Side-chain swaps in a nanobody against a nuclear transport factor 2 family protein

The target was a nuclear transport factor 2 family protein from Corallibacter, possibly a single domain of it.

Target sequence: MDSKSVVQNYYNSNIEEITGNLNTFFHEDCCLHWNSSKGFLVLGFKELETFFNDLSSSYKQIRTEISHLLQEDNFVTTRYTTYGNTIENEDEEIALAHYMSIWEVKEGKLYKGYEISQLADDYALKINSFAEIKI

Starting nanobody, numbered sequentially along the chain: QVKLEESGGGLVQAGGSLRLSCAASGSTLSRFPVGWFRQAPGKEREFVADIQPFTDDTYYADSVKGRFTIYRDNYKNTVYLQMNSLKPEDTAVYYCNAGSLVSTDDYWGQGTQVTVSS

Here is the predicted structure of the unmutated complex.
Amino acid sequence: MDSKSVVQNYYNSNIEEITGNLNTFFHEDCCLHWNSSKGFLVLGFKELETFFNDLSSSYKQIRTEISHLLQEDNFVTTRYTTYGNTIENEDEEIALAHYMSIWEVKEGKLYKGYEISQLADDYALKINSFAEIKI
Amino acid sequence: QVKLEESGGGLVQAGGSLRLSCAASGSTLSRFPVGWFRQAPGKEREFVADIQPFTDDTYYADSVKGRFTIYRDNYKNTVYLQMNSLKPEDTAVYYCNAGSLVSTDDYWGQGTQVTVSS
Repeated sequence: MDSKSVVQNYYNSNIEEITGNLNTFFHEDCCLHWNSSKGFLVLGFKELETFFNDLSSSYKQIRTEISHLLQEDNFVTTRYTTYGNTIENEDEEIALAHYMSIWEVKEGKLYKGYEISQLADDYALKINSFAEIKI
Repeated sequence: QVKLEESGGGLVQAGGSLRLSCAASGSTLSRFPVGWFRQAPGKEREFVADIQPFTDDTYYADSVKGRFTIYRDNYKNTVYLQMNSLKPEDTAVYYCNAGSLVSTDDYWGQGTQVTVSS
């Protein structure tokens, strides 16, 4: 499976599949550098386990709508928006956040990630190019 | 829904200490960036300190660095702000905030008053 397909499979997977099979998606020495609207985080394998466990306790599902998926060597750049249904309101899908991510793929798994996110509030949805990726 | 309740405010003399608590119900605080903000009368709300989820990395406003310490107790689902060497200019209503990393969900407590007398 080429590096582009590894990353695409990850974003197309349900949070339940990822949570239950983290070692299938992530290299054991993985590290995600995440610049979010709420701060900067560096998440290793153990921190990602906790993150996905918490995410699956809050959301019934999260759908990723990818606009761009580009590969050079073992690096894959994605531009996407996440949409989700909370457990409390599972019939309503809402826009969650916009992302740009770079993943280095190693041994068919996500190894090093570098991502930035912007929460999909009403202002962000109206005034940037993510407005063209409609809910 | 996440509900936040601040406590531990009060009247204290300059140079004294207080510990503020932000207790949550409805969800686990450990997955949120949790911050303390304060607002003095007639002023805008300002950032004081925060603690990141998963890593527990902390950040402080310059005005409180070295005097205040934020920390988390996951067993009690509570974030604390230890405030030492208090000054009259620390007088404000202190608010706890928990904001989601992955969505616009944003939760605020009602605030707790801290008054530092000279």

All structures and changes in binding described here were predicted by computation, and none was checked by experiment.

The first round made two swaps in the nanobody, Pro33Asp in CDR1 and Gln52Ser in CDR2. Pro33 rested against target Lys38, and Gln52 hydrogen-bonded to that lysine's backbone. Computed binding stayed about level, and the starting sequence remained the working design. Asp33 still touched Lys38, but Ser52 had no lasting partner, and binder Asp106 lost its salt bridge to the lysine. Gains elsewhere, including a hydrogen bond from binder Ser30 to target Asp54, may have offset the losses.

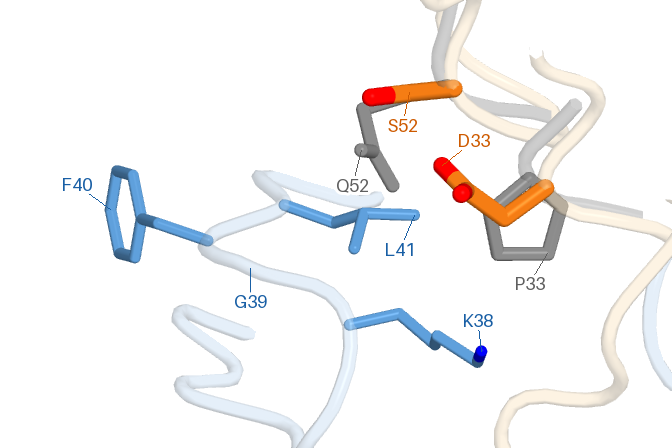
Gln52Ser and Pro33Asp, with old side chains in gray, new ones in orange, and target Lys38, Gly39, Phe40 and Leu41 in blue. Throughout, dashed lines are the polar contacts of just the one model drawn; the text follows the consensus of the predictions, so the two can differ.

Round two tried Val102Ile in CDR3, where the valine sat among target Trp34, Phe51, Leu55 and Tyr59. Predicted binding was essentially unchanged, and the swap was set aside. Isoleucine met the same residues, suggesting that this hydrophobic patch had room for another carbon but gained little from it.

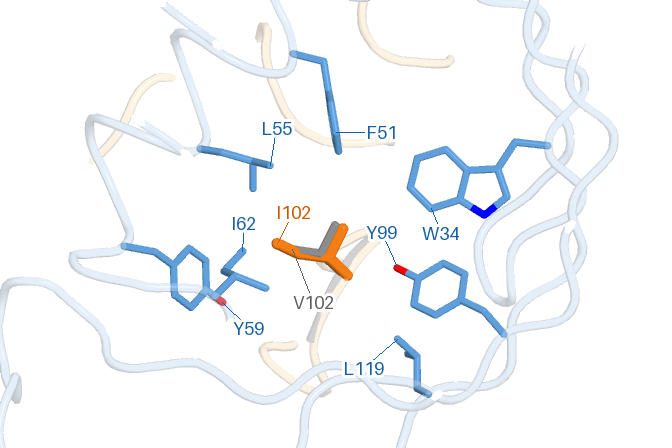
Val102Ile beside target Trp34, Phe51, Leu55 and Tyr59.

Round three changed the proline next to target Lys38 with Pro33Leu. The variant was predicted to bind more tightly and became the working design. Leu33 kept the lysine contact, and binder Leu101 joined it there, while binder Gln52 gained a hydrogen bond to the backbone of target Phe40. Leucine may suit the nonpolar stem of the lysine, and removing proline may also have let the loops settle differently.

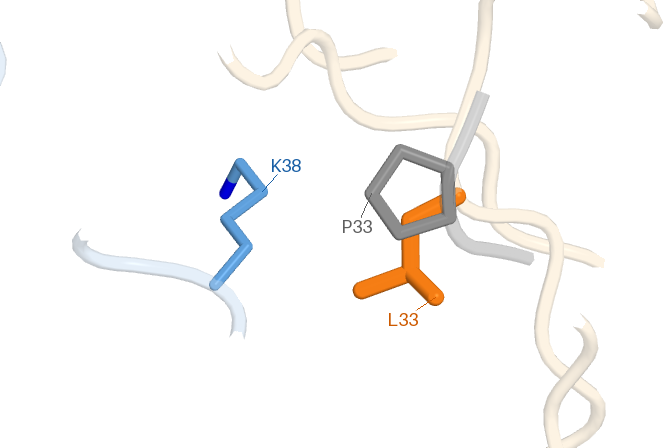
Pro33Leu beside target Lys38.

Round four combined Leu33Tyr with Phe54Ser. Leu33 touched target Lys38, while Phe54, in CDR2, lay on a target helix at Thr50, Phe51 and Asp54. Computed binding went down. Tyr33 reached target Leu41 as well as Lys38, but Ser54 only grazed the helix, and the salt bridge from binder Asp106 disappeared. Losing the ring that covered the helix was a plausible cost, although the tyrosine may have contributed.

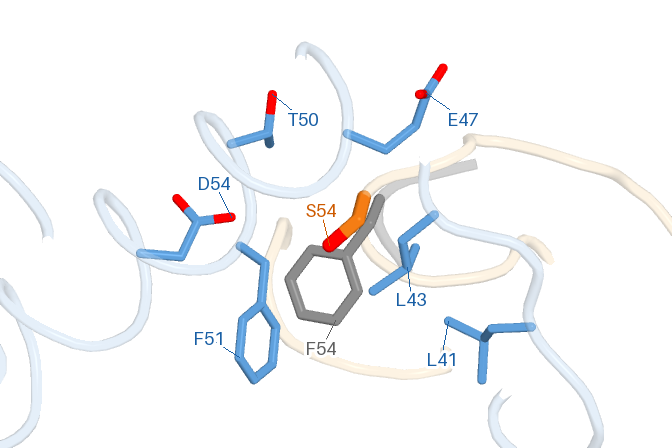
Phe54Ser near target Leu43, Glu47, Thr50, Phe51 and Asp54.

Round five paired Phe54Tyr, at the same helix, with Ser100Asn in CDR3, where the serine brushed target Lys38 and Leu119. The pair was inferior by the score. Tyr54 contacted target Leu43, Glu47, Thr50 and Phe51 and hydrogen-bonded to Asp54, while Asn100 made only glancing contacts. These changes did not explain the decline, and neither swap could be singled out.

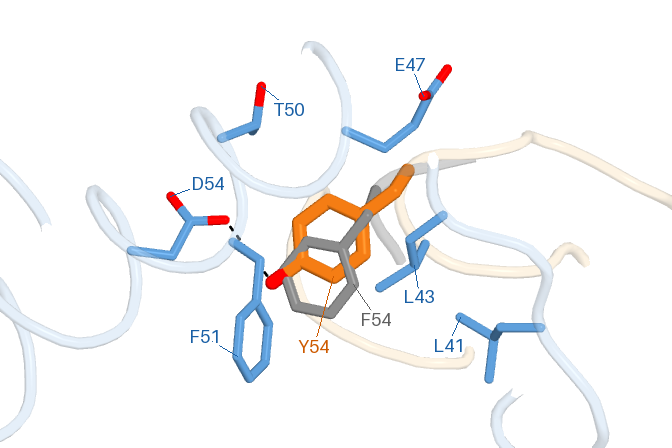
Phe54Tyr near target Leu43, Glu47, Thr50, Phe51 and Asp54.

In round six, Gly99Ser and Val102Phe replaced a glycine that skimmed target Lys38 and the valine lying against target Trp34, Phe51 and Leu55. This design was predicted to bind more weakly. Phe102 extended to target Tyr59, Ile62 and Leu96, Ser99 hardly met the lysine, and binder Asp106 lost its salt bridge. The ring may have been too bulky despite its wider reach, or the serine may have disturbed the arrangement around the lysine.

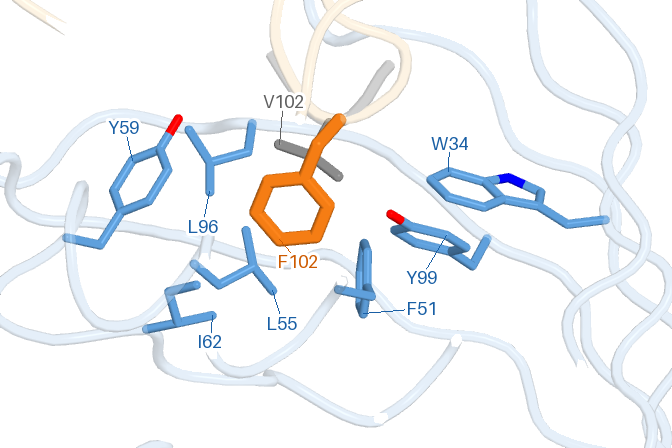
Val102Phe among target Trp34, Phe51, Leu55, Tyr59, Ile62 and Leu96.

Round seven introduced Leu33Asp and Phe54Thr, altering the leucine on target Lys38 and the ring on the target helix. Computed binding fell. Asp33 found no stable contact, even though its charge complemented the lysine's. Thr54 touched target Leu43, Glu47 and Thr50 but not Phe51. Both swaps removed nonpolar surface, which probably accounted for the loss.

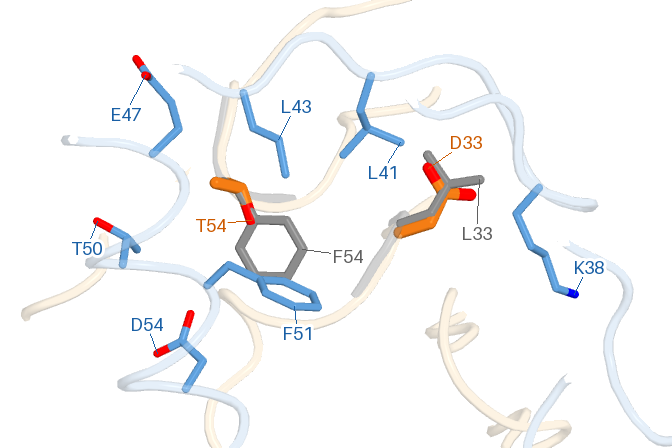
Phe54Thr and Leu33Asp with target Lys38, Leu43, Glu47, Thr50 and Phe51.

Round eight tested Gln52Ile with Ser100Trp. Gln52 hydrogen-bonded to the backbone of target Phe40, and Ser100 lay just within reach of target Lys38 and Leu119. The result was far inferior by the score. No reliable bound arrangement emerged, so new contacts could not be assigned. Isoleucine has no side-chain hydrogen-bonding group and tryptophan needs much more room than serine, but either explanation remained a guess.

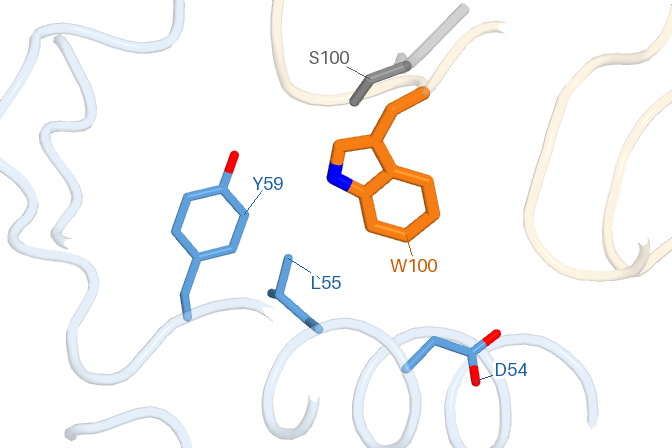
Ser100Trp with target Asp54, Leu55 and Tyr59.

Round nine made the single swap Leu101Asn. This CDR3 leucine nestled against target Trp34, Ser36, Lys38 and Leu41. The variant was predicted to bind more weakly. Asn101 stayed against Trp34 and Leu41 and hydrogen-bonded to Ser36, but binder Gln52 lost its bond to the target backbone and Asp106 its salt bridge. An amide is costly to strip of water, and the new bond apparently did not repay that cost on so oily a surface.

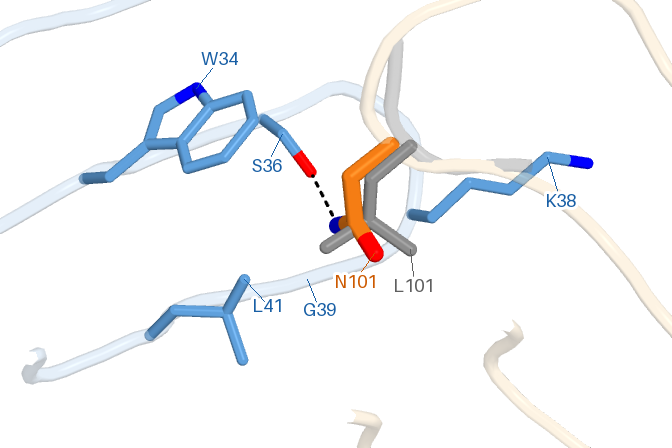
Leu101Asn beside target Trp34, Ser36, Lys38 and Leu41.

Round ten changed the same leucine with Leu101Ser and added Asp106Asn, replacing the charged partner of target Lys38. Computed binding dropped. Ser101 touched target Trp34 and hydrogen-bonded to Ser36 but no longer reached Leu41, and the neutral Asn106 scarcely met the lysine. This agreed with a preference for leucine at binder position 101, though the lost charge could also have mattered.

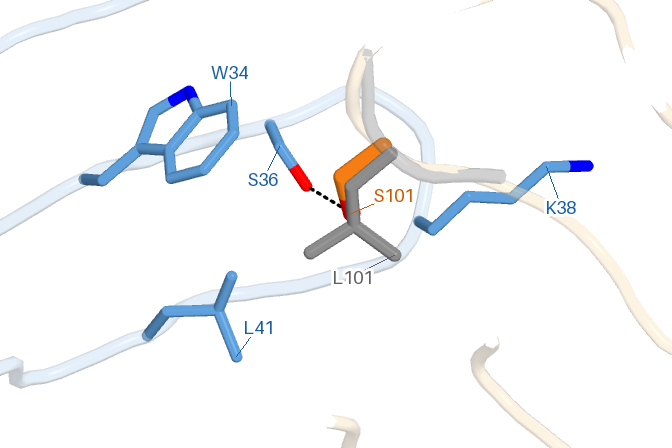
Leu101Ser beside target Trp34, Ser36, Lys38 and Leu41.

Round eleven applied Arg31Leu and Phe54Tyr to the working design, which still carried only Pro33Leu. Arg31, in CDR1, lay against target Asp54 and hydrogen-bonded to Ser58, while Phe54 covered target Thr50, Phe51 and Asp54. Computed binding went up, and both swaps were kept. Leu31 settled on target Phe51, Asp54 and Leu55, and Tyr54 preserved the ring's contacts while adding a hydrogen bond to Asp54. Since the tyrosine had also appeared in an inferior pair, the leucine's hydrophobic contacts were an attractive explanation, but neither swap was tested alone.

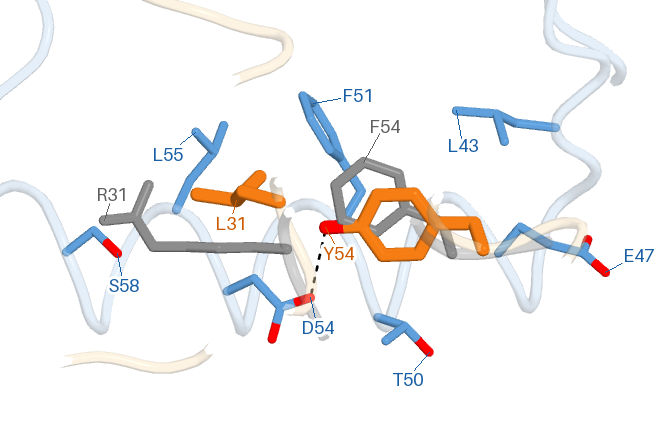
Phe54Tyr and Arg31Leu along target Thr50, Phe51, Asp54, Leu55 and Ser58.

Round twelve tried Tyr54Trp on the helix-facing ring, together with Thr104Val, where the CDR3 threonine touched target Leu119, Ala120 and Asp121. The score showed no clear difference, so the working design stood. Trp54 retained the hydrogen bond to target Asp54 and spread to Trp34, Leu41 and Leu43, while Val104 kept Leu119 and Asp121. Binder Leu31 lost contact with target Phe51, so the larger ring may merely have traded one contact for another.

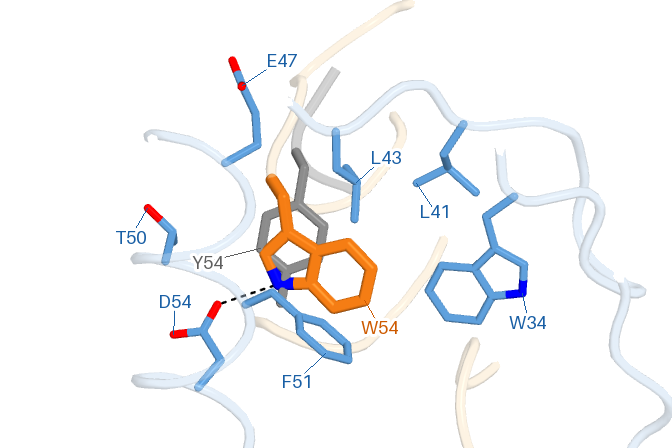
Tyr54Trp near target Trp34, Leu41, Leu43, Thr50, Phe51 and Asp54.

Round thirteen made Leu31Tyr, replacing the leucine on target Phe51, Asp54 and Leu55. The design was predicted to bind more weakly. Tyr31 held on to Asp54 alone, and binder Ser30 lost its hydrogen bond to that residue. The long, rigid ring probably could not fit against the nonpolar face of the helix as leucine had.

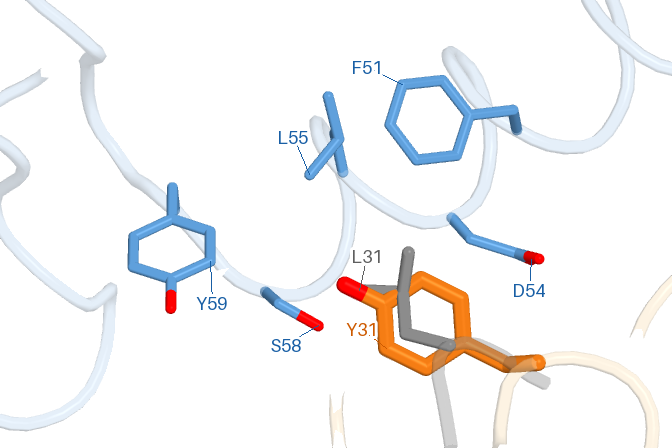
Leu31Tyr beside target Phe51, Asp54, Leu55 and Ser58.

Round fourteen tested Gly99Thr, at the glycine in faint contact with target Lys38. Computed binding declined. Thr99 pressed against the lysine, and the salt bridge from binder Asp106 was lost, as in the design containing Ser99. A side chain here may intrude on the space the lysine needs to meet its partner.

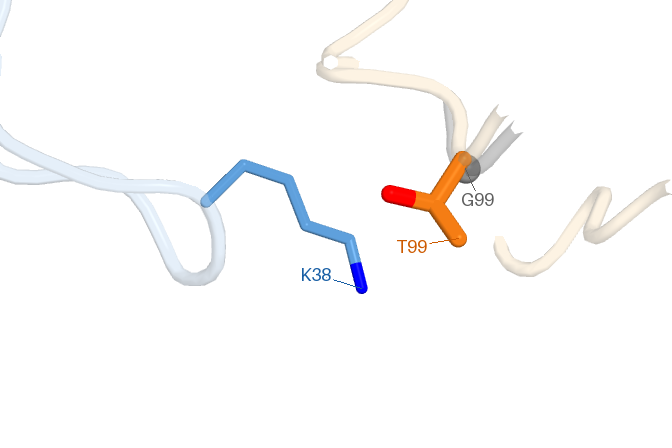
Gly99Thr beside target Lys38.

In round fifteen, Ser100Lys replaced the serine that lightly touched target Lys38 and Leu119. It proved inferior by the score. Lys100 formed a salt bridge with target Asp54 and a backbone hydrogen bond to Lys38. However, binder Ser30 lost its bond to Asp54, and binder Leu31 came away from target Phe51 and Leu55. The new charge pair seemed to come at the expense of CDR1's fit on the helix.

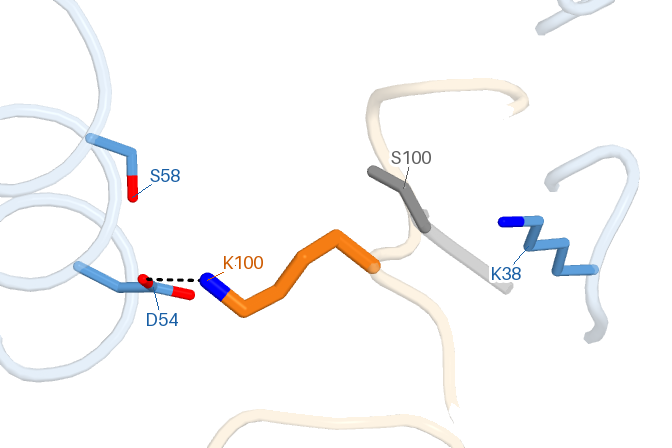
Ser100Lys with target Lys38, Asp54 and Ser58.

Round sixteen combined Ser30Gly with Val102Ile. Ser30 hydrogen-bonded to target Asp54, and Val102 now touched target Phe51, Leu55 and Tyr59. The pair was predicted to bind more tightly and was adopted. Gly30 made little contact, Ile102 reached target Trp34 in place of Leu55, and binder Gln52 gained contact with target Leu41. Isoleucine alone had made no clear difference in round two, so the benefit may have come from glycine's flexibility, from the swaps kept since then giving isoleucine a better fit, or from both.

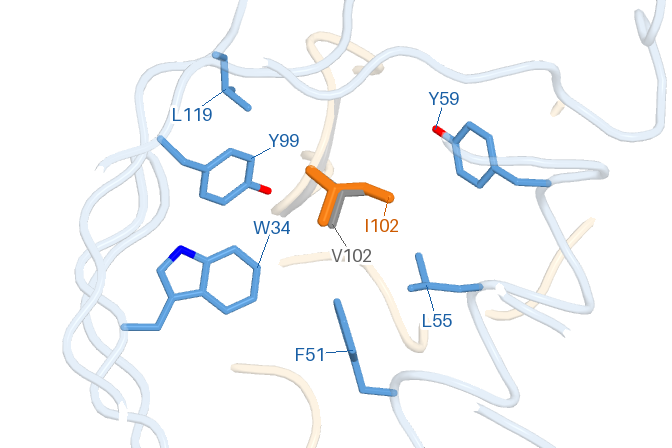
Val102Ile among target Trp34, Phe51, Leu55 and Tyr59.

This design, carrying Ser30Gly, Arg31Leu, Pro33Leu, Phe54Tyr and Val102Ile, was the best overall. It was far superior to the start by the score, and its interface was modelled with confidence.

Final nanobody: QVKLEESGGGLVQAGGSLRLSCAASGSTLGLFLVGWFRQAPGKEREFVADIQPYTDDTYYADSVKGRFTIYRDNYKNTVYLQMNSLKPEDTAVYYCNAGSLISTDDYWGQGTQVTVSS

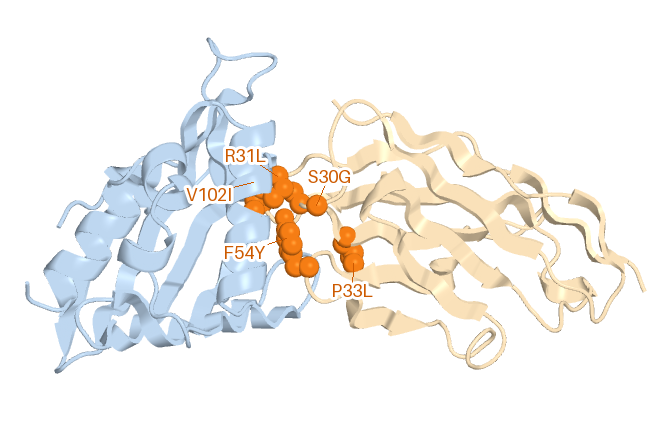
The final complex, with the target in pale blue, the binder in pale orange and the side chains that differ from the start as orange spheres.

The predictions favored a binder that covered the target's hydrophobic surface with medium-sized aliphatic side chains: Leu31 on target Phe51 and Leu55, Leu101 on target Trp34 and Leu41, and Ile102 among target Trp34, Phe51 and Tyr59. At binder position 54 they favored an aromatic ring along the helix, with tyrosine or tryptophan able to hydrogen-bond to target Asp54. Around target Lys38, the preferred binder had Leu33 against the side chain, Gln52 bonded to the backbone, Asp106 supplying the opposite charge and Gly99 leaving room.

The predictions disfavored polar replacements for binder Leu101, tyrosine at 31, threonine at 99 and lysine at 100. Designs with other large residues at 100, small polar residues at 54 or phenylalanine at 102 also fared worse, though those swaps were tested only in pairs. A new hydrogen bond or salt bridge did not raise computed binding when it displaced hydrophobic packing that was already in place.